The binder covers a patch of the target where an exposed strand lies beside a helical segment and the loop that follows it. The patch is mixed: greasy side chains sit at its centre, charged and polar ones around its rim. The target is a DUF4974 domain-containing protein from Chitinophaga pinensis, and the binder is a 74-residue minibinder. Every structure and every verdict on binding below was computed, and none was measured in a laboratory.

Target sequence: MEIRRCCCHPPFSRCVLVHEKTTSLCPGDGQYGHTDRADKHFLLPDSSEVWLNAASKLQYTQKDIGVREVWLDGEAWFHVRHTAENSRFIVHTYDKLSVEVLGTQFNVNNVGDKIAVVLQEGSVKLNITEQQGQTPTQLYLRPGEALRYNKTDGAYTKSKTDAEKAAAWTRGQLIMEDYTVADAIQFMQQVFDRHITVKDKKTLRYSISGSMPISYNADTMLIQFEKAFNTRFFRQDK

Starting binder sequence: DPLARLDYAAENAVNPDEETVEKLRKLAKKGKVKIKGFDLDDEDYGSLTVFYPSDDGERKAFLFLIPRKDEDDE

On the target, the strand runs from S207 to P213, with I208, M212 and P213 as its greasy members. Beside it lie Q224, K227, A228 and F229 of the helical segment, then N230. M176 adds another greasy contact, while R205 and D178 supply opposite charges.

The binder met this surface mainly with its third strand. There A61 and L63 shared backbone hydrogen bonds with the target strand, E58 paired with R205, and K60 paired with D178. Its first strand placed F38 against K227 and L40 against P213 and Q224, and F51 on the second strand rested against N230. This design was the first template.

Step 1: N15S and L63M

The mutations N15S, in a loop, and L63M, on the third strand, were made together, and predicted binding was reduced. In the template, N15 made only glancing contact with the target's Q173, I175 and S211. L63 packed on M176 and M212 and held backbone hydrogen bonds with S209 and S211. The modelled complex for the pair was too uncertain to read new contacts from, so the loss can be assigned to neither mutation. The template stayed as it was.

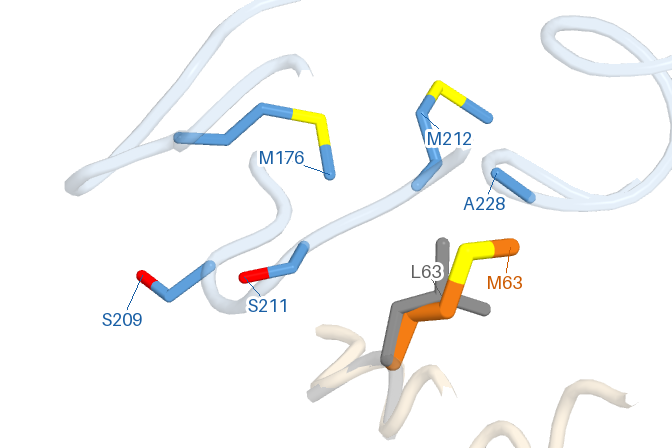
L63M, laid onto the earlier design's pose, with target residues M176, S209, S211, M212 and A228; the old side chain is gray, the new one orange and the target blue. Throughout, dashed lines are the polar contacts of just the one model drawn; some don't hold up in repeat predictions, and the text doesn't count them.

Step 2: F51Y

F51Y, on the second strand, was made alone and outperformed the template in silico. F51 had only packed on the target's N230. Y51 kept that packing and added side-chain hydrogen bonds to the backbone of K227 and A228. The likely reason is that tyrosine keeps the aromatic ring and brings a hydroxyl group, which can satisfy polar backbone. Elsewhere, F38 gained packing on A228, and the R59 side chain gained a hydrogen bond to the backbone of F229. The design with Y51 became the template.

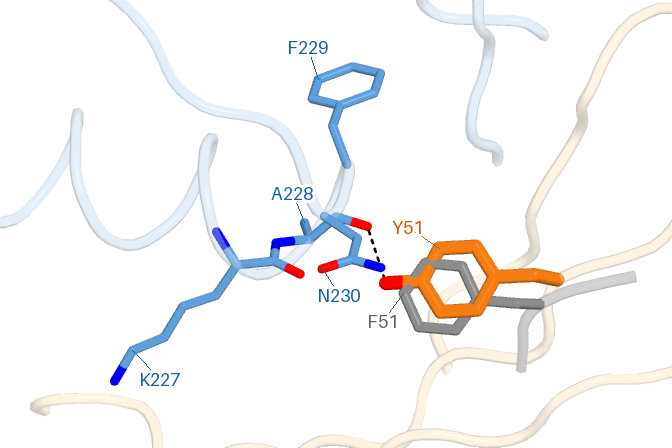
F51Y with target residues K227, A228, F229 and N230.

Step 3: E58A and R59Y

These neighbouring mutations on the third strand were predicted to be severely damaging as a pair. E58 had formed a salt bridge with the target's R205; A58 could only pack against it. R59 had packed on Y206 and bonded through its side chain to the backbone of F229. Y59 kept the packing, and the backbone pairing with S207, but lost the bond to F229. Removing a negative charge that faced an arginine probably hurt, though the pair does not show how much each mutation cost. The template was kept.

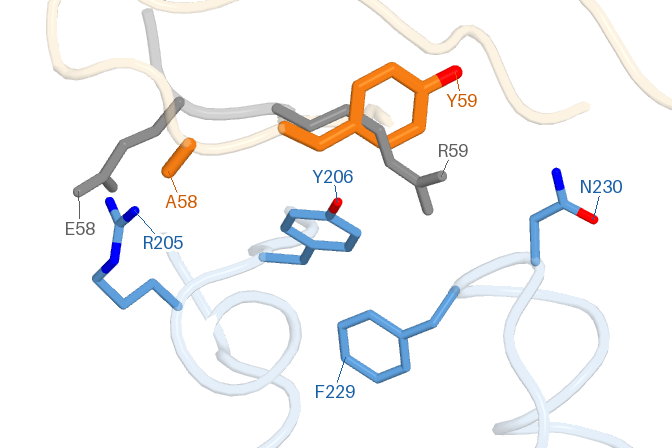
E58A and R59Y with target residues R205, Y206, F229 and N230.

Step 4: N15D and L63V

With N15D in the loop and L63V on the third strand, predicted affinity was far lower. N15 had by now gained a hydrogen bond to the target's S211, and D15 held no steady contact. L63 had packed on I208, M212 and A228; V63 touched M176 instead, although its backbone bonds to the target strand remained. Valine is smaller than leucine, which may explain why it filled this greasy site less well. The two effects were not separated, and the template did not change.

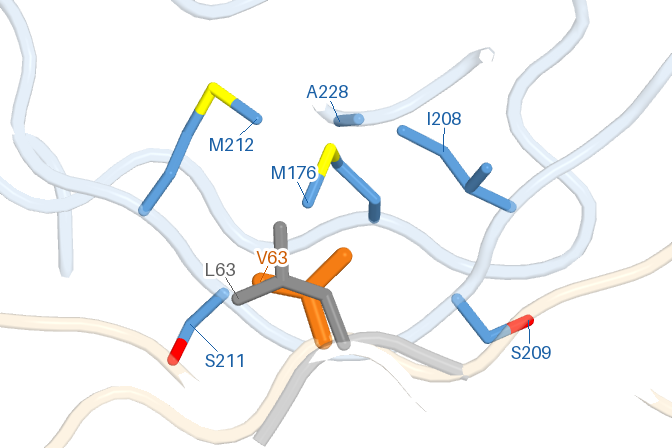
L63V with target residues M176, I208, S209, S211, M212 and A228.

Step 5: K60Y and L63W

K60Y and L63W, both on the third strand, left the design far inferior by the score. K60 had formed a salt bridge with the target's D178, and L63 had packed on I208, M212 and A228. No trustworthy arrangement emerged for the new pair, so its contacts cannot be compared. Tyrosine carries no positive charge to offer D178, which is a plausible part of the loss, but the tryptophan may have contributed as well. The template carried on unchanged.

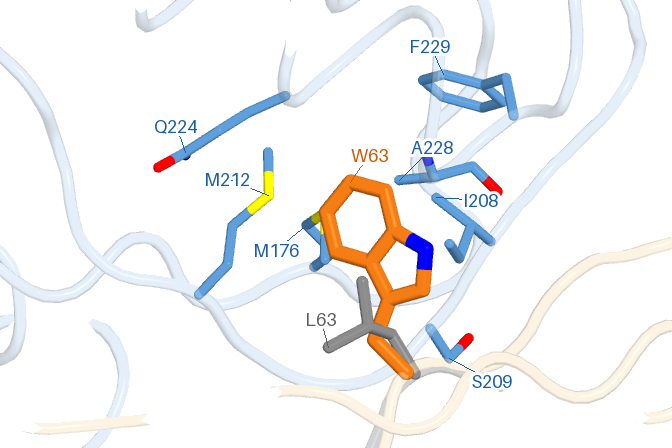
L63W, laid onto the earlier design's pose, with target residues M176, I208, S209, M212, Q224, A228 and F229.

Step 6: L63W and L65Q

Tryptophan at 63 was now joined by L65Q, further along the same strand, and the combination underperformed the template in silico. W63 reached more of the target than L63 had, packing on M176, S211, M212, P213 and A228, but it gave up I208. Q65 kept P213 and lost M212. Around them, F38 lost A228 and L40 lost P213, while Y45 gained P213. The bulk of tryptophan may have disturbed its neighbours, so that a wider reach brought no predicted benefit. The share due to Q65 is unknown, and the template stood.

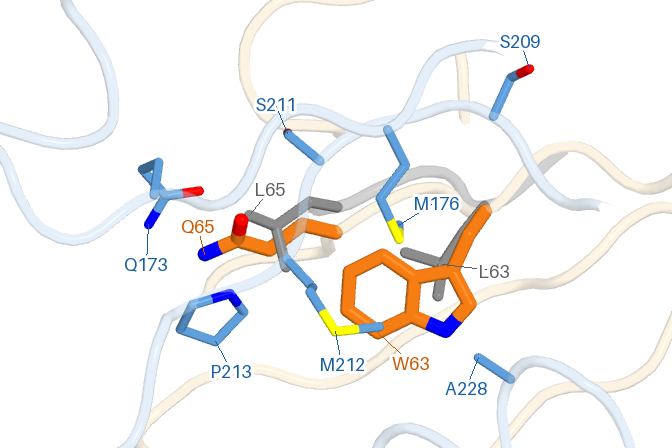
L63W and L65Q with target residues Q173, M176, S209, S211, M212, P213 and A228.

Step 7: R59P

R59P was tested alone on the third strand, and predicted binding was reduced. P59 still packed on the target's Y206 and kept the backbone pairing with S207, but the side-chain bond from R59 to the backbone of F229 was gone. K36 also lost its hydrogen bond to N230, and Y51 its bond to A228. New backbone bonds from D39, L40 and L63 did not make up the difference. Proline has no polar side-chain group with which to replace arginine's bond, which probably accounts for some of the loss. R59 remained in the template.

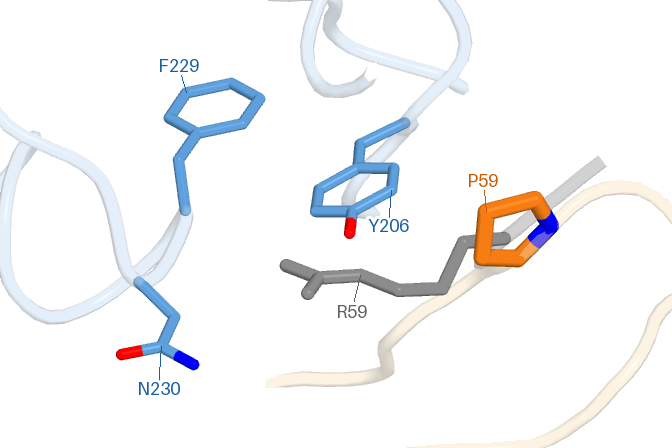
R59P with target residues Y206, F229 and N230.

Step 8: K60R and A61Y

The adjacent mutations K60R and A61Y gave a design far inferior to the template by the score. K60 had paired with the target's D178, while A61 had packed on I208 and shared backbone bonds with S207 and S209. The new complex could not be modelled reliably. Since K60R preserves the positive charge, the much larger side chain at 61 is the likelier culprit, but this remains an inference from a pair. Neither mutation was carried forward.

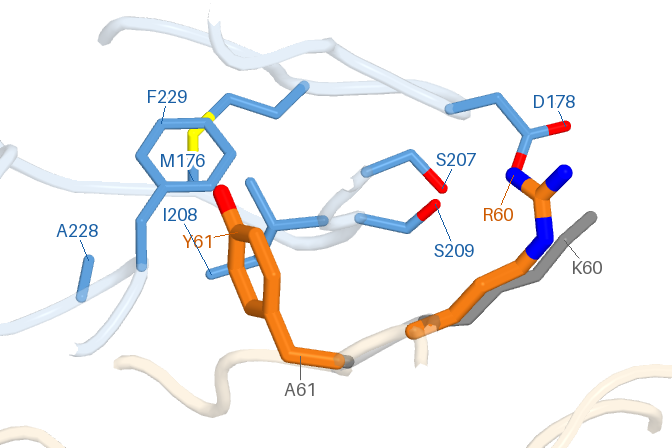
K60R and A61Y, laid onto the earlier design's pose, with target residues M176, D178, S207, I208, S209, A228 and F229.

Step 9: K36A and K60L

Two lysines were replaced, K36A on the first strand and K60L on the third, and predicted affinity was much lower. K36 had made a hydrogen bond to the target's N230, and K60 a salt bridge with D178. Neither alanine nor leucine can replace those polar interactions, which fits the result. The predicted complex was too unsettled to confirm it or to divide the loss, and the template was retained.

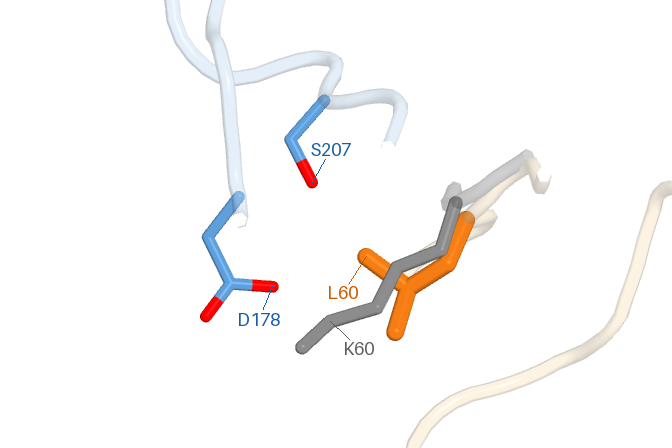
K60L with target residues D178 and S207.

Step 10: R59F and A61Y

R59F and A61Y, two places apart on the third strand, were predicted to be strongly damaging together. R59 had combined packing on Y206 with a side-chain bond to the backbone of F229, and A61 had sat against I208. No dependable pose was found for the new side chains. Phenylalanine cannot make arginine's hydrogen bond, and tyrosine is far bulkier than alanine; either could have contributed. The template again stayed put.

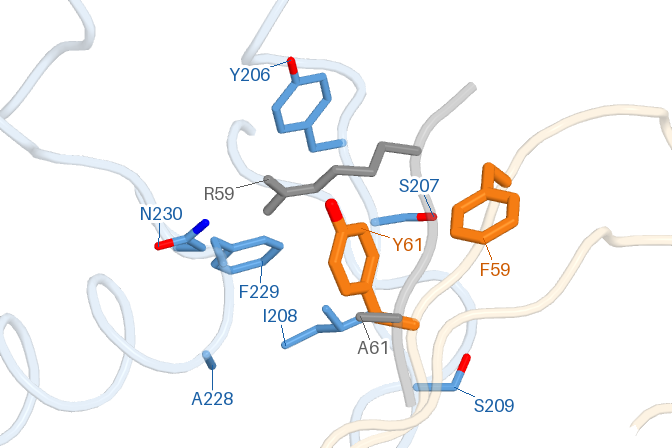
R59F and A61Y with target residues Y206, S207, I208, S209, A228, F229 and N230.

Step 11: G37A and S54D

G37A, on the first strand, and S54D, on the second, were together predicted to be advantageous. Neither G37 nor S54 had held a steady contact with the target, and neither A37 nor D54 gained one. The contacts therefore do not explain the improvement, and credit cannot be divided between the two. Both mutations entered the template.

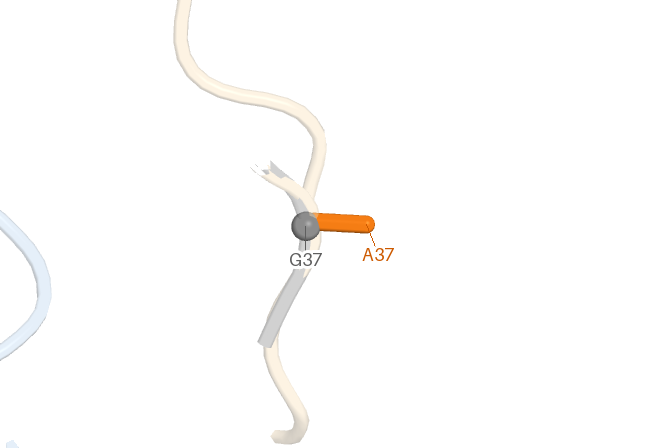
G37A, with no target residue close enough to be drawn.

Step 12: N15D and L40F

N15D returned, this time with L40F on the first strand, and the design was superior to the template by the score. D15 again lost the hydrogen bond to the target's S211. L40 had packed on P213 and Q224; F40 kept both and added M212. Nearby, E43 gained P213, D42 lost it, and L63 lost M176. A larger aromatic side chain probably covers this greasy corner better, although the pair leaves the contribution of D15 open. The template now carried D15 and F40.

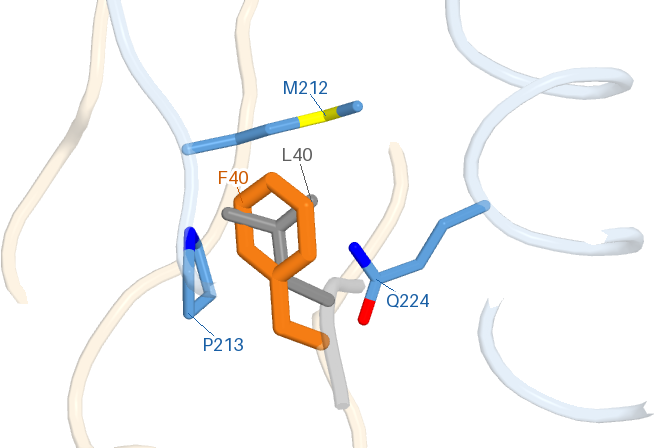
L40F with target residues M212, P213 and Q224.

Step 13: F40W and F62M

F40W on the first strand and F62M on the third lowered the predicted affinity. W40 packed on the same target residues as F40 had, namely M212, P213 and Q224, and M62 kept the contact with S209. The listed contacts offer no explanation for the decline, nor do they show which mutation caused it. F40 and F62 were kept.

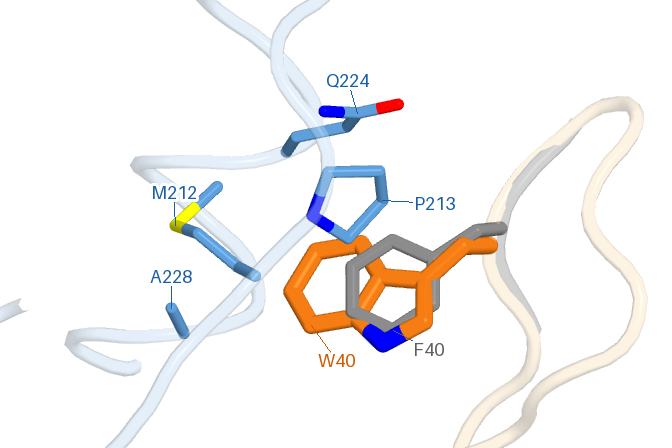
F40W with target residues M212, P213, Q224 and A228.

Step 14: F40M and R59T

F40M and R59T, on the first and third strands, made the design far worse than the template in silico. M40 held P213 and Q224 but lost M212. T59 kept no steady contact at all, giving up Y206, the backbone pairing with S207 and the bond to F229. K36 also lost its packing on N230. Threonine is much shorter than arginine and uncharged, so it was probably a poor substitute, but the pair does not isolate its effect. The template was unaltered.

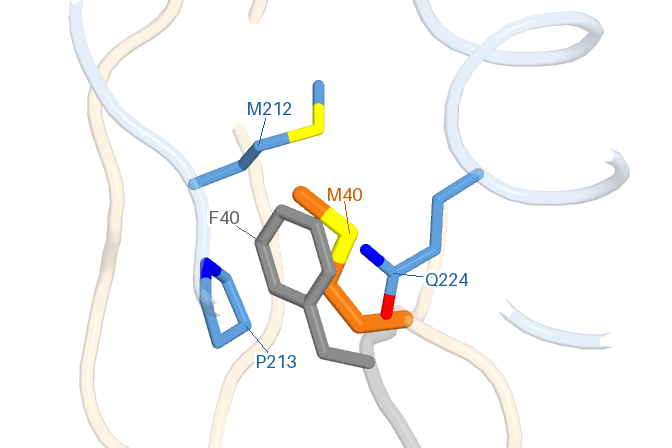
F40M with target residues M212, P213 and Q224.

Step 15: K36L and F40L

K36L and F40L, both on the first strand, were predicted to be highly damaging in combination. K36 had bonded to and packed on the target's N230, and F40 had covered M212, P213 and Q224. The new pose was too doubtful to compare. Leucine cannot form lysine's hydrogen bond, which may have mattered, but F40L was present too. Both original residues stayed.

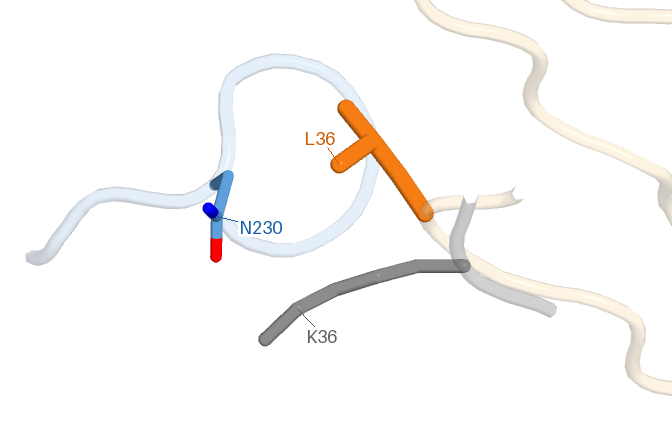
K36L with target residue N230.

The final design

The last template is the overall best, predicted to bind far better than the starting design. It carries N15D, G37A, L40F, F51Y and S54D.

Final binder sequence: DPLARLDYAAENAVDPDEETVEKLRKLAKKGKVKIKAFDFDDEDYGSLTVYYPDDDGERKAFLFLIPRKDEDDE

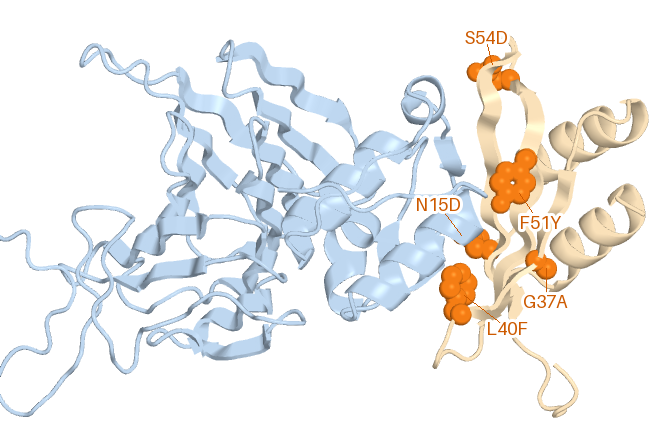
The whole final complex, with the target pale blue, the binder pale orange and the side chains that differ from the start shown as orange spheres.

What this target wants from a binder

The predictions favor a third strand that pairs with the target's S207 to S209 and carries a small residue at 61, where both pairs containing tyrosine fared far worse. They favor leucine at 63: methionine, valine and tryptophan all lost there, though always with a partner mutation. E58 and K60 appear to suit R205 and D178 through opposite charge, but neither was tested alone. Arginine is the best-supported choice at 59, since proline alone reduced predicted binding and every other replacement sat in a losing pair.

Tyrosine at 51 has the cleanest support, joining an aromatic ring to hydrogen bonds with the target's backbone. Phenylalanine at 40 seems to suit M212, P213 and Q224, and lysine at 36 seems to suit N230, both with the doubt that comes from paired mutations. The predictions advise against giving up polar partners at the rim, or adding bulk on the third strand merely to touch more of the target. The gain from A37 and D54 is a reminder that some predicted improvements have no visible cause at the interface.